Researcher: Let's begin with a leucine. It sits in a loop of this bacteriocin immunity protein from Listeria, between a lysine and a glutamine, with helices on either side, and several parts of the nanobody meet around it. Here are the sequences, both numbered straight along the chain.
Target: MNEKETKIFHYISEAYSDKKIQSNTELAGLLLKYAKMLEEGAEHKLVCVKLSNAISRYLVTHKLQSPEALTKLFDRIQPEAQEYRAEMSVNTWLNIF
Starting nanobody: QVQLVESGGGLVQAGGSLRLSCAASGYNLDDYNMGWFRQAPGKEREGVAAMFARSGVPLYADSVKGRFTISRDKGKNTVYLQMDSLKPEDTATYYCAASDIRRGGFNWDHWGQGTQVTVSS

Predicted structure:
Amino acid sequence: MNEKETKIFHYISEAYSDKKIQSNTELAGLLLKYAKMLEEGAEHKLVCVKLSNAISRYLVTHKLQSPEALTKLFDRIQPEAQEYRAEMSVNTWLNIF
Amino acid sequence: QVQLVESGGGLVQAGGSLRLSCAASGYNLDDYNMGWFRQAPGKEREGVAAMFARSGVPLYADSVKGRFTISRDKGKNTVYLQMDSLKPEDTATYYCAASDIRRGGFNWDHWGQGTQVTVSS
Repeated sequence: MNEKETKIFHYISEAYSDKKIQSNTELAGLLLKYAKMLEEGAEHKLVCVKLSNAISRYLVTHKLQSPEALTKLFDRIQPEAQEYRAEMSVNTWLNIF
Repeated sequence: QVQLVESGGGLVQAGGSLRLSCAASGYNLDDYNMGWFRQAPGKEREGVAAMFARSGVPLYADSVKGRFTISRDKGKNTVYLQMDSLKPEDTATYYCAASDIRRGGFNWDHWGQGTQVTVSS
């Protein structure tokens, strides 16, 4: 993994090690899924988008309740997720030609 | 001490609009995740919308997505909930809440007293 991929993997791993996350099977499984996706070679910005969407869905379906580790992870992945979304908008525009 | 004061509630016909405001004092909005909750009589309080302090990313309950918009004005230290296409089922007391990002999570440690929204059919 390059430097950026290693940094994102570290963020996920740090959140995964949190005791409140570990005691929540749904959250632990969610984080493992995206850590594995990154290890298997998925593009790190895409992983950030998918993880951001998954965390958002979790929060909305759990009365907007969240341990600190999850909201911290959410904030940490936003720069890469937003960059990917901007890139997809440009690529879509270019593909219309 | 963090204090939150809601305003903008009232009576409106179905299909109408209201804009709720939550004026905050004693803290900087950069340090707090903000949320809107509502509670109808005899029902559990539910999350309606939230906004992450650092990213500004909004979250919405499925029941209000596409109709409600959370926003903030850091210069006025105020959070808003624009409510469009209102339905009778939106009738509830609406609460603003704040969660200190330094204390972690969505803890919702601070609450306003609420503002009533009533949507007539």
The leucine is target L64. What holds the parent there?

Modeller: Binder A50 and L59 from CDR2 and F106 from CDR3 all pack against target L64, and the side chain of binder W108 hydrogen-bonds to its backbone. Next door, framework E44 forms a salt bridge with target K63. Binder F52 covers target L59, T71 and F74, while the backbone of G105 hydrogen-bonds to T71. All of this is modelled: the structures are computer predictions, and each effect is judged from the predicted interface, not from an experiment.

Researcher: The first candidate is A50->G+L59->V+G105->L. It trims two CDR2 side chains near target L64 and adds a bulky one in CDR3. How does it do?

Modeller: A large predicted loss, so the parent stays. The model no longer settles on a reliable placement, and the old contacts can't be counted on. One inference is that the smaller side chains at 50 and 59 cover less of the greasy surface around L64, but three mutations arrive together and none can be singled out.

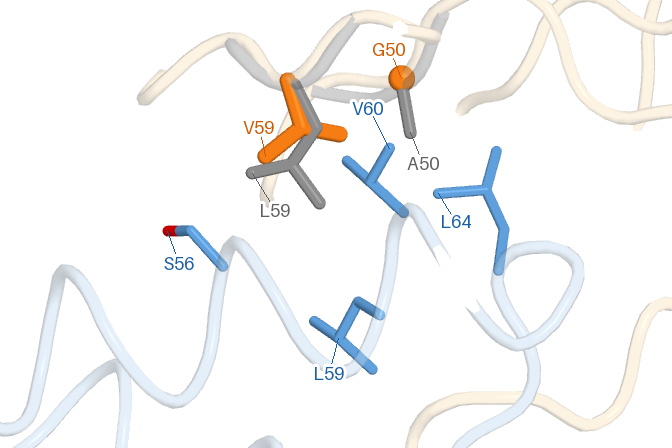
Binder mutations A50->G and L59->V, old side chains in gray and new ones in orange, laid onto the earlier pose beside target S56, L59, V60 and L64 in blue. Only one of the repeated predictions is pictured each time, with dashes for its possible hydrogen bonds; the text counts only contacts that most of the models share.

Researcher: Now F52->V+V57->F+G105->T. Binder F52 covers target L59, T71 and F74, and V57 also rests on F74. Does swapping the large and small side chains work?

Modeller: It is predicted to be very harmful, and the parent is kept. Again there is no dependable pose. Valine offers less surface than phenylalanine at 52, which may matter, and the phenylalanine at 57 doesn't make up for it. The G105 mutation clouds the picture.

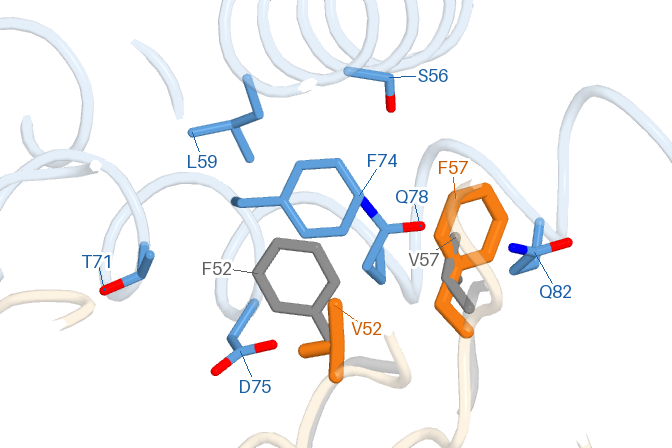
Binder mutations F52->V and V57->F laid onto the earlier pose, near target S56, L59, T71, F74, D75, Q78 and Q82.

Researcher: What about keeping the rings: F52->Y+F106->Y+W108->F? Two phenylalanines gain a hydroxyl, and W108 loses the group that hydrogen-bonds to the backbone of target L64.

Modeller: This candidate is expected to be a far weaker binder, and the parent is unchanged. Its placement is uncertain too. Phenylalanine can't form the side-chain hydrogen bond that W108 makes, a likely cost, though either added hydroxyl could share the blame.

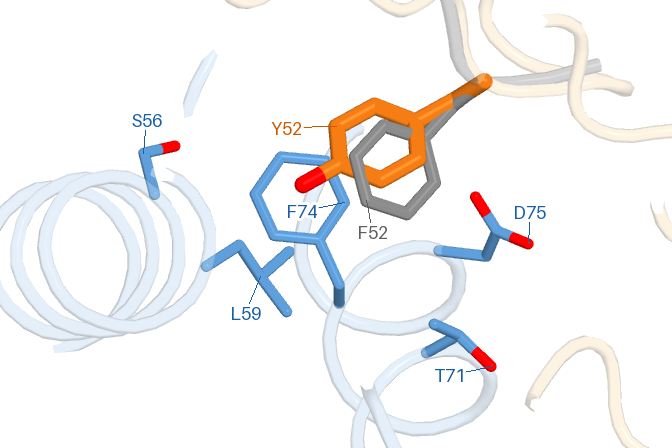
Binder mutation F52->Y laid onto the earlier pose, with target S56, L59, T71, F74 and D75.

Researcher: A smaller change, then: A50->G+G105->N. Alanine 50 packs on target L64, and G105 uses its backbone to reach T71.

Modeller: Another large predicted loss; the parent remains. The model finds no trustworthy pose. Asparagine gives 105 a polar side chain where there was none, and it may crowd the close approach to T71. A50->G also removes a methyl group that touched L64, so the cause stays open.

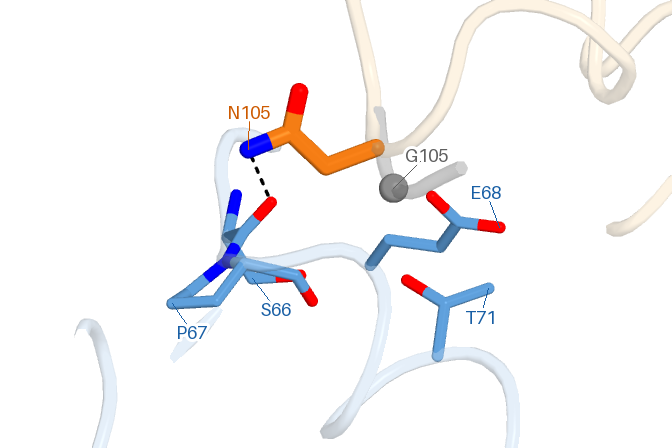
Binder mutation G105->N near target S66, P67, E68 and T71.

Researcher: Next is R103->H+F106->M, both in CDR3. R103 only grazes target E68, whereas F106 packs on L59, L64, Q65, S66 and T71 and pairs backbone to backbone with S66.

Modeller: A predicted gain, and this candidate becomes the parent. The contacts don't obviously explain it. M106 keeps the backbone pairing and its packing on S66 but gives up the other four residues, H103 has no steady contact, and the G105 backbone bond to T71 disappears. Binder V57 does pick up target Q78. What can be said is that methionine, also hydrophobic, is tolerated here.

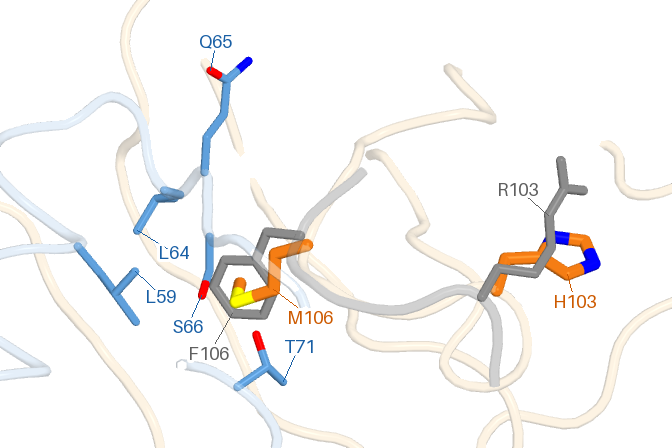
Binder mutations R103->H and F106->M near target L59, L64, Q65, S66 and T71.

Researcher: From that parent, try R54->Q+G104->Y. Binder R54 now forms a salt bridge with target D75, and G104 lies close to E68.

Modeller: Predicted to be strongly harmful, so the parent holds. Q54 merely grazes D75, while Y104 gains packing on E68. Glutamine carries no charge, so the salt bridge is gone, and that is a plausible part of the loss. The new tyrosine contact evidently doesn't compensate.

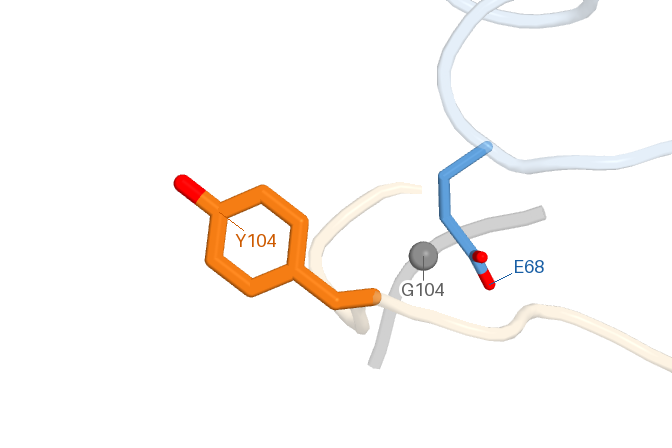
Binder mutation G104->Y beside target E68.

Researcher: And L59->A+G104->S? Binder L59 packs on target S56 and L59 in this parent.

Modeller: It is expected to be a much weaker binder, and the parent stays. A59 keeps S56 but loses target L59, and S104 gains a hydrogen bond to E68. The whole pose shifts: binder F52 reaches S56 and L64 and R54 packs on Q78, while S55 lets go of Q78 and V57 loses both F74 and Q78. Alanine is probably too small to hold the CDR2 loop in its old place, although G104->S could contribute.

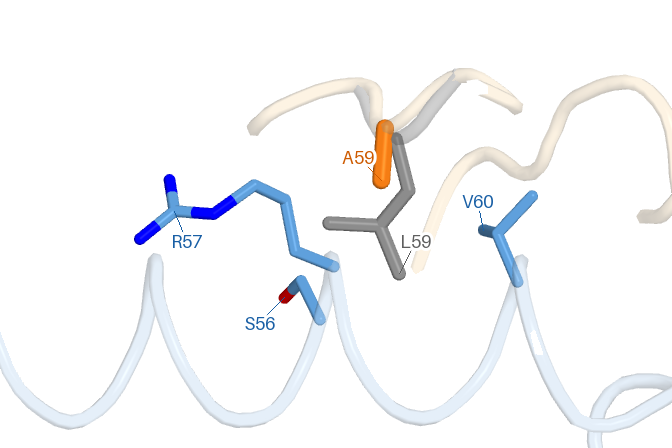
Binder mutation L59->A in its new pose, with the old binder laid onto it, near target S56, R57 and V60.

Researcher: F52->L+G105->F keeps both sites hydrophobic but moves the ring from CDR2 to CDR3. Is that a fair trade?

Modeller: Not in the model: a large predicted loss, with no change of parent. No reliable placement emerges. Leucine lacks the flat aromatic face that F52 lays against target L59, T71 and F74, and a bulky ring at 105 may not fit where glycine runs close to S66, P67, E68 and T71. The two effects can't be separated.

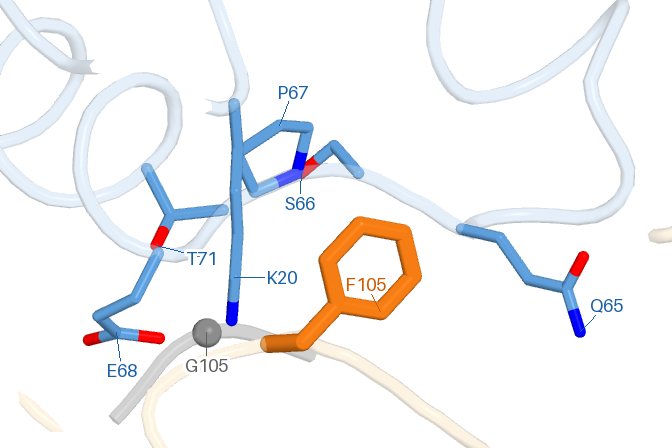
Binder mutation G105->F near target K20, Q65, S66, P67, E68 and T71.

Researcher: Now P58->T+I101->V+M106->F. Neither P58 nor I101 steadily touches the target, and the third mutation restores the starting phenylalanine.

Modeller: This one is predicted to be harmful, though not drastically, and the parent is retained. Oddly, the contacts improve: F106 packs on target L59, L64, Q65 and S66 and keeps the backbone pairing with S66, while T58 and V101 remain off the target. So the contacts don't explain the loss.

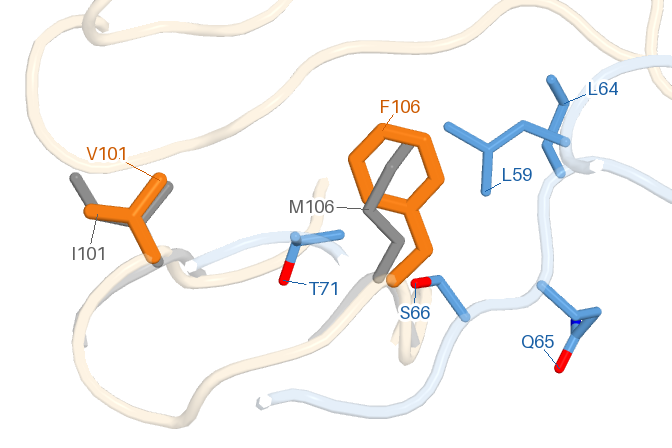
Binder mutations I101->V and M106->F near target L59, L64, Q65, S66 and T71.

Researcher: What if P58->T comes with N28->S instead? N28 is in CDR1, also without a steady target contact.

Modeller: A predicted gain, and this candidate is the new parent. Neither new side chain touches the target, but binder L59 adds packing on target V60, and M106 adds target L59. The benefit is presumably indirect, through small adjustments in the loops, and the contacts don't show which mutation brings it.

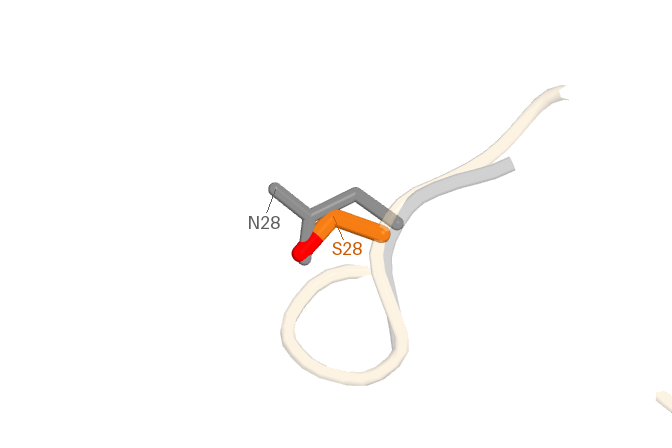
Binder mutation N28->S, with no target residue close enough to be drawn.

Researcher: With S28 and T58 in place, take S99->G+I101->V+M106->F. That tests phenylalanine at 106 again, with two CDR3 changes away from the target.

Modeller: This time it is predicted to be helpful, and the candidate becomes the parent. F106 packs on target L59, L64, S66 and T71, gaining L64 and T71 but dropping Q65. Binder F52 also picks up T71, the backbone of G104 hydrogen-bonds to T71, and V57 loses Q78. A broad aromatic ring suits this largely hydrophobic patch, but the same residue came with a loss two candidates ago, so its surroundings seem to matter.

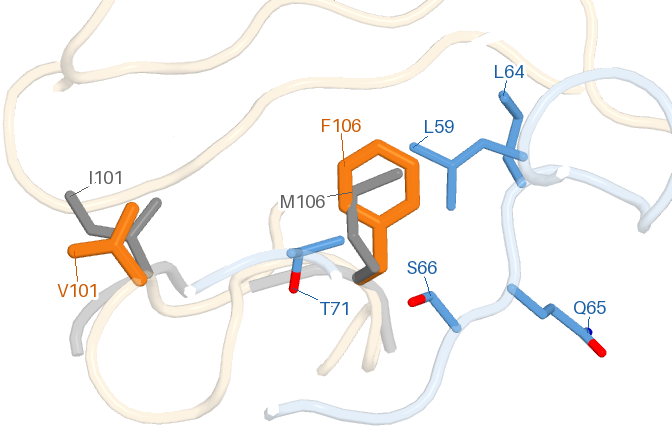
Binder mutations I101->V and M106->F near target L59, L64, Q65, S66 and T71.

Researcher: Then V101->Y+H103->K. Position 103 lies near target E68, so a lysine there sounds attractive.

Modeller: It is predicted to be severely harmful, and the parent survives. The pose can't be trusted, so no lysine contact with E68 can be claimed. Opposite charges alone don't rescue the candidate. Tyrosine is much larger than valine at 101 and may disturb the CDR3 loop, but that is only a guess.

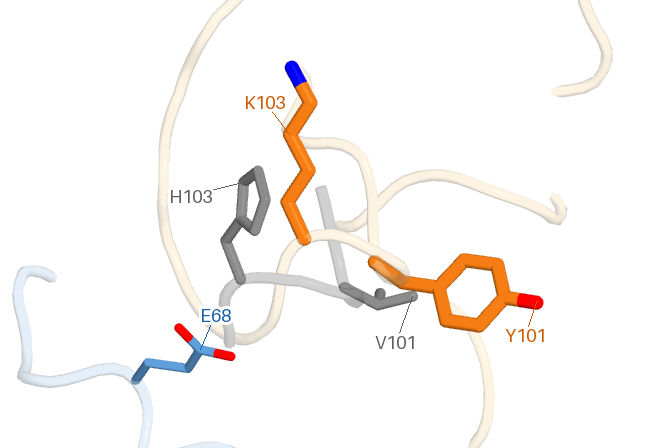
Binder mutations V101->Y and H103->K near target E68.

Researcher: S55->R+G104->I+G105->I? S55 packs on target Q78, and G104 now holds T71 through its backbone.

Modeller: A large predicted loss; the parent carries on. The model is unsure where this binder sits. Two branched side chains replace two glycines right beside T71, and that added bulk is a reasonable suspect. The long, charged arginine at 55 is another.

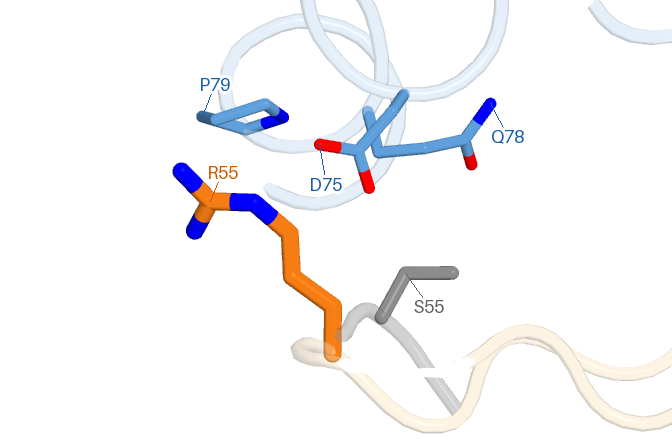
Binder mutation S55->R near target D75, Q78 and P79.

Researcher: R54->T+H103->R+F106->M returns two positions to earlier choices. R54 no longer has a steady contact in this parent.

Modeller: It is expected to be a weaker binder, by a moderate margin, so the parent is kept. M106 packs on the same four residues as F106 did, R103 still only skims E68, and T54 comes just within reach of D75. What goes missing is at T71: binder F52's packing and the G104 backbone bond. Losing those may explain the drop, but which mutation causes it is unclear.

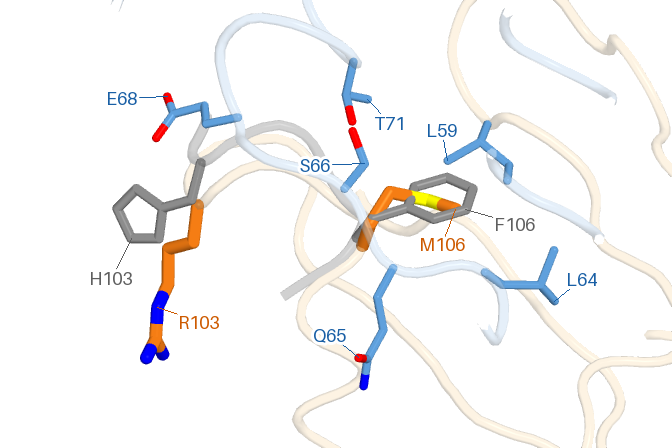
Binder mutations H103->R and F106->M near target L59, L64, Q65, S66, E68 and T71.

Researcher: How about F52->L+L59->F+R102->T? It exchanges the two CDR2 hydrophobics and shortens R102, which sits near target E68 and K72.

Modeller: Predicted to be very harmful, leaving the parent as it was. No firm pose comes out. The pair keeps its overall greasiness, so the likelier problem is shape: each side chain seems suited to its own spot. R102->T is a further unknown.

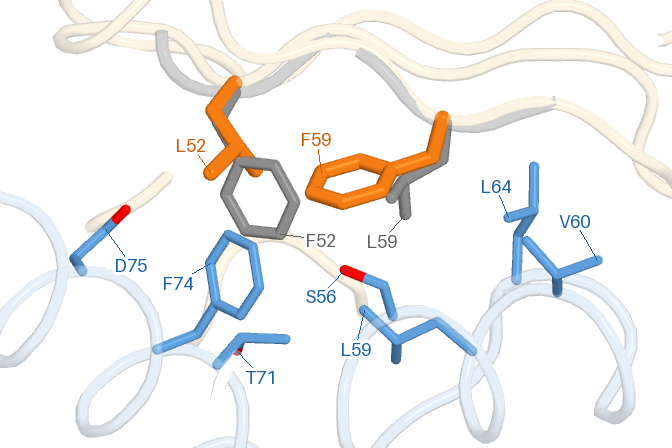
Binder mutations F52->L and L59->F laid onto the earlier pose, near target S56, L59, V60, L64, T71, F74 and D75.

Researcher: Next, L59->Y+R102->M+F106->Q. This puts a polar side chain at 106.

Modeller: A severe predicted loss, and the parent doesn't change. The placement is unreliable once more. Glutamine is a poor match for the hydrophobic surface F106 covers, which is a likely factor, but the larger tyrosine at 59 and the loss of charge at 102 come with it.

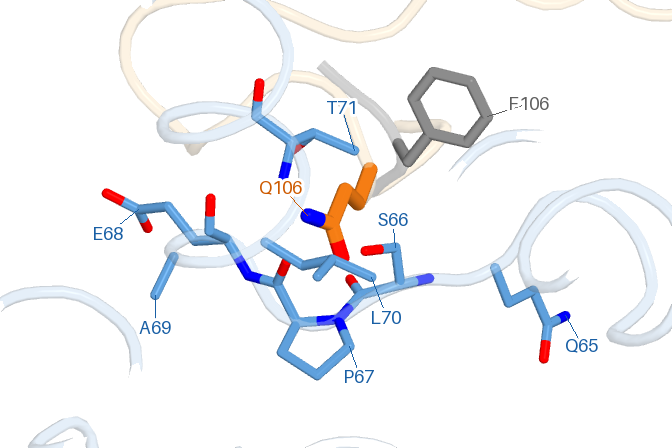
Binder mutation F106->Q laid onto the earlier pose, near target Q65, S66, P67, E68, A69, L70 and T71.

Researcher: And F52->G+R102->F+F106->P, which removes both phenylalanines from the contact surface?

Modeller: It is expected to be a far weaker binder; the parent stands. The model can't place it with any assurance. Glycine has no side chain to cover target L59, T71 and F74, and proline has no aromatic ring for the patch around L64. The new phenylalanine at 102 doesn't restore what is lost.

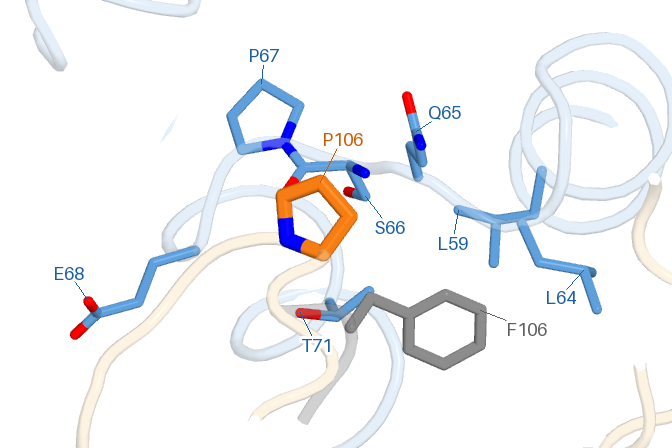
Binder mutation F106->P laid onto the earlier pose, near target L59, L64, Q65, S66, P67, E68 and T71.

Researcher: F52->L+G104->D, then: leucine again at 52, now with an acidic residue at 104.

Modeller: Another large predicted loss, and the parent is still in place. The pose is not dependable. Aspartate brings negative charge to a stretch near target E68, where repulsion is plausible, and leucine again gives up the ring at 52.

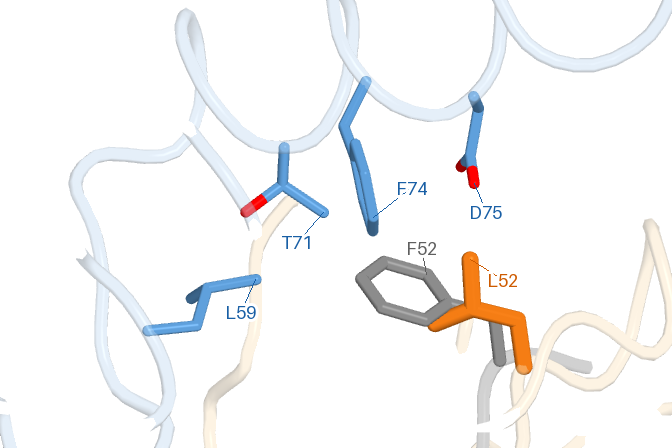
Binder mutation F52->L near target L59, T71, F74 and D75.

Researcher: So which design is best overall, and how does it differ from the start?

Modeller: The parent from the S99->G+I101->V+M106->F candidate. Against the start it carries N28->S+P58->T+S99->G+I101->V+R103->H, with phenylalanine back at 106, and the combined predicted gain is large.
Final nanobody: QVQLVESGGGLVQAGGSLRLSCAASGYSLDDYNMGWFRQAPGKEREGVAAMFARSGVTLYADSVKGRFTISRDKGKNTVYLQMDSLKPEDTATYYCAAGDVRHGGFNWDHWGQGTQVTVSS

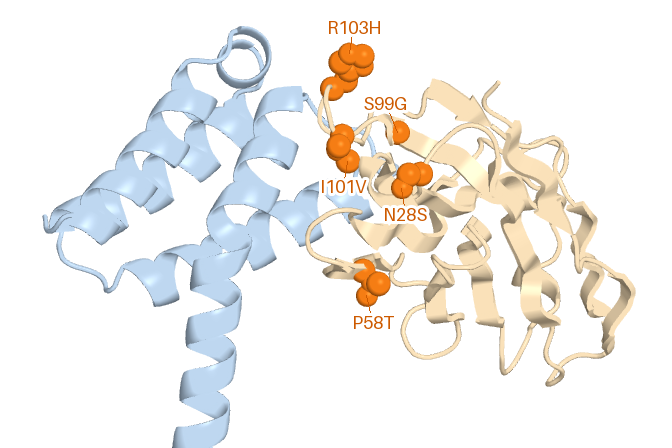
The whole final complex, target in pale blue and binder in pale orange, with the side chains that differ from the start as orange spheres.

Researcher: What does this target want from a binder?

Modeller: The predictions favor a hydrophobic core with polar anchors at its edge. Binder F52 should stay phenylalanine: every candidate with valine, tyrosine, leucine or glycine there is predicted to lose heavily, though always alongside other mutations. Binder L59 looks equally particular, with valine, alanine, phenylalanine and tyrosine all in losing company. A50 belongs against target L64, and both candidates with glycine there fail.

At 106, a hydrophobic side chain is favored. Phenylalanine is in the final design, but methionine also appears in a gain, so the choice depends on context; tyrosine, glutamine and proline appear only in large losses.

Keep glycine at 104 and 105, close to T71 and E68. Every side chain tried at either position accompanies a large loss, even where it gains a contact with E68. Keep W108 for its hydrogen bond to the backbone of L64, as its one replacement falls in a failed candidate.

At the edge, the final model pairs acidic E44 with target K63 and acidic D62 with R57, while F37 adds packing on L64. Those three are never mutated, so their importance is inferred from contacts alone. Finally, don't ignore positions off the interface: 28, 58, 99 and 101 make no steady contact, yet changes there accompany predicted gains.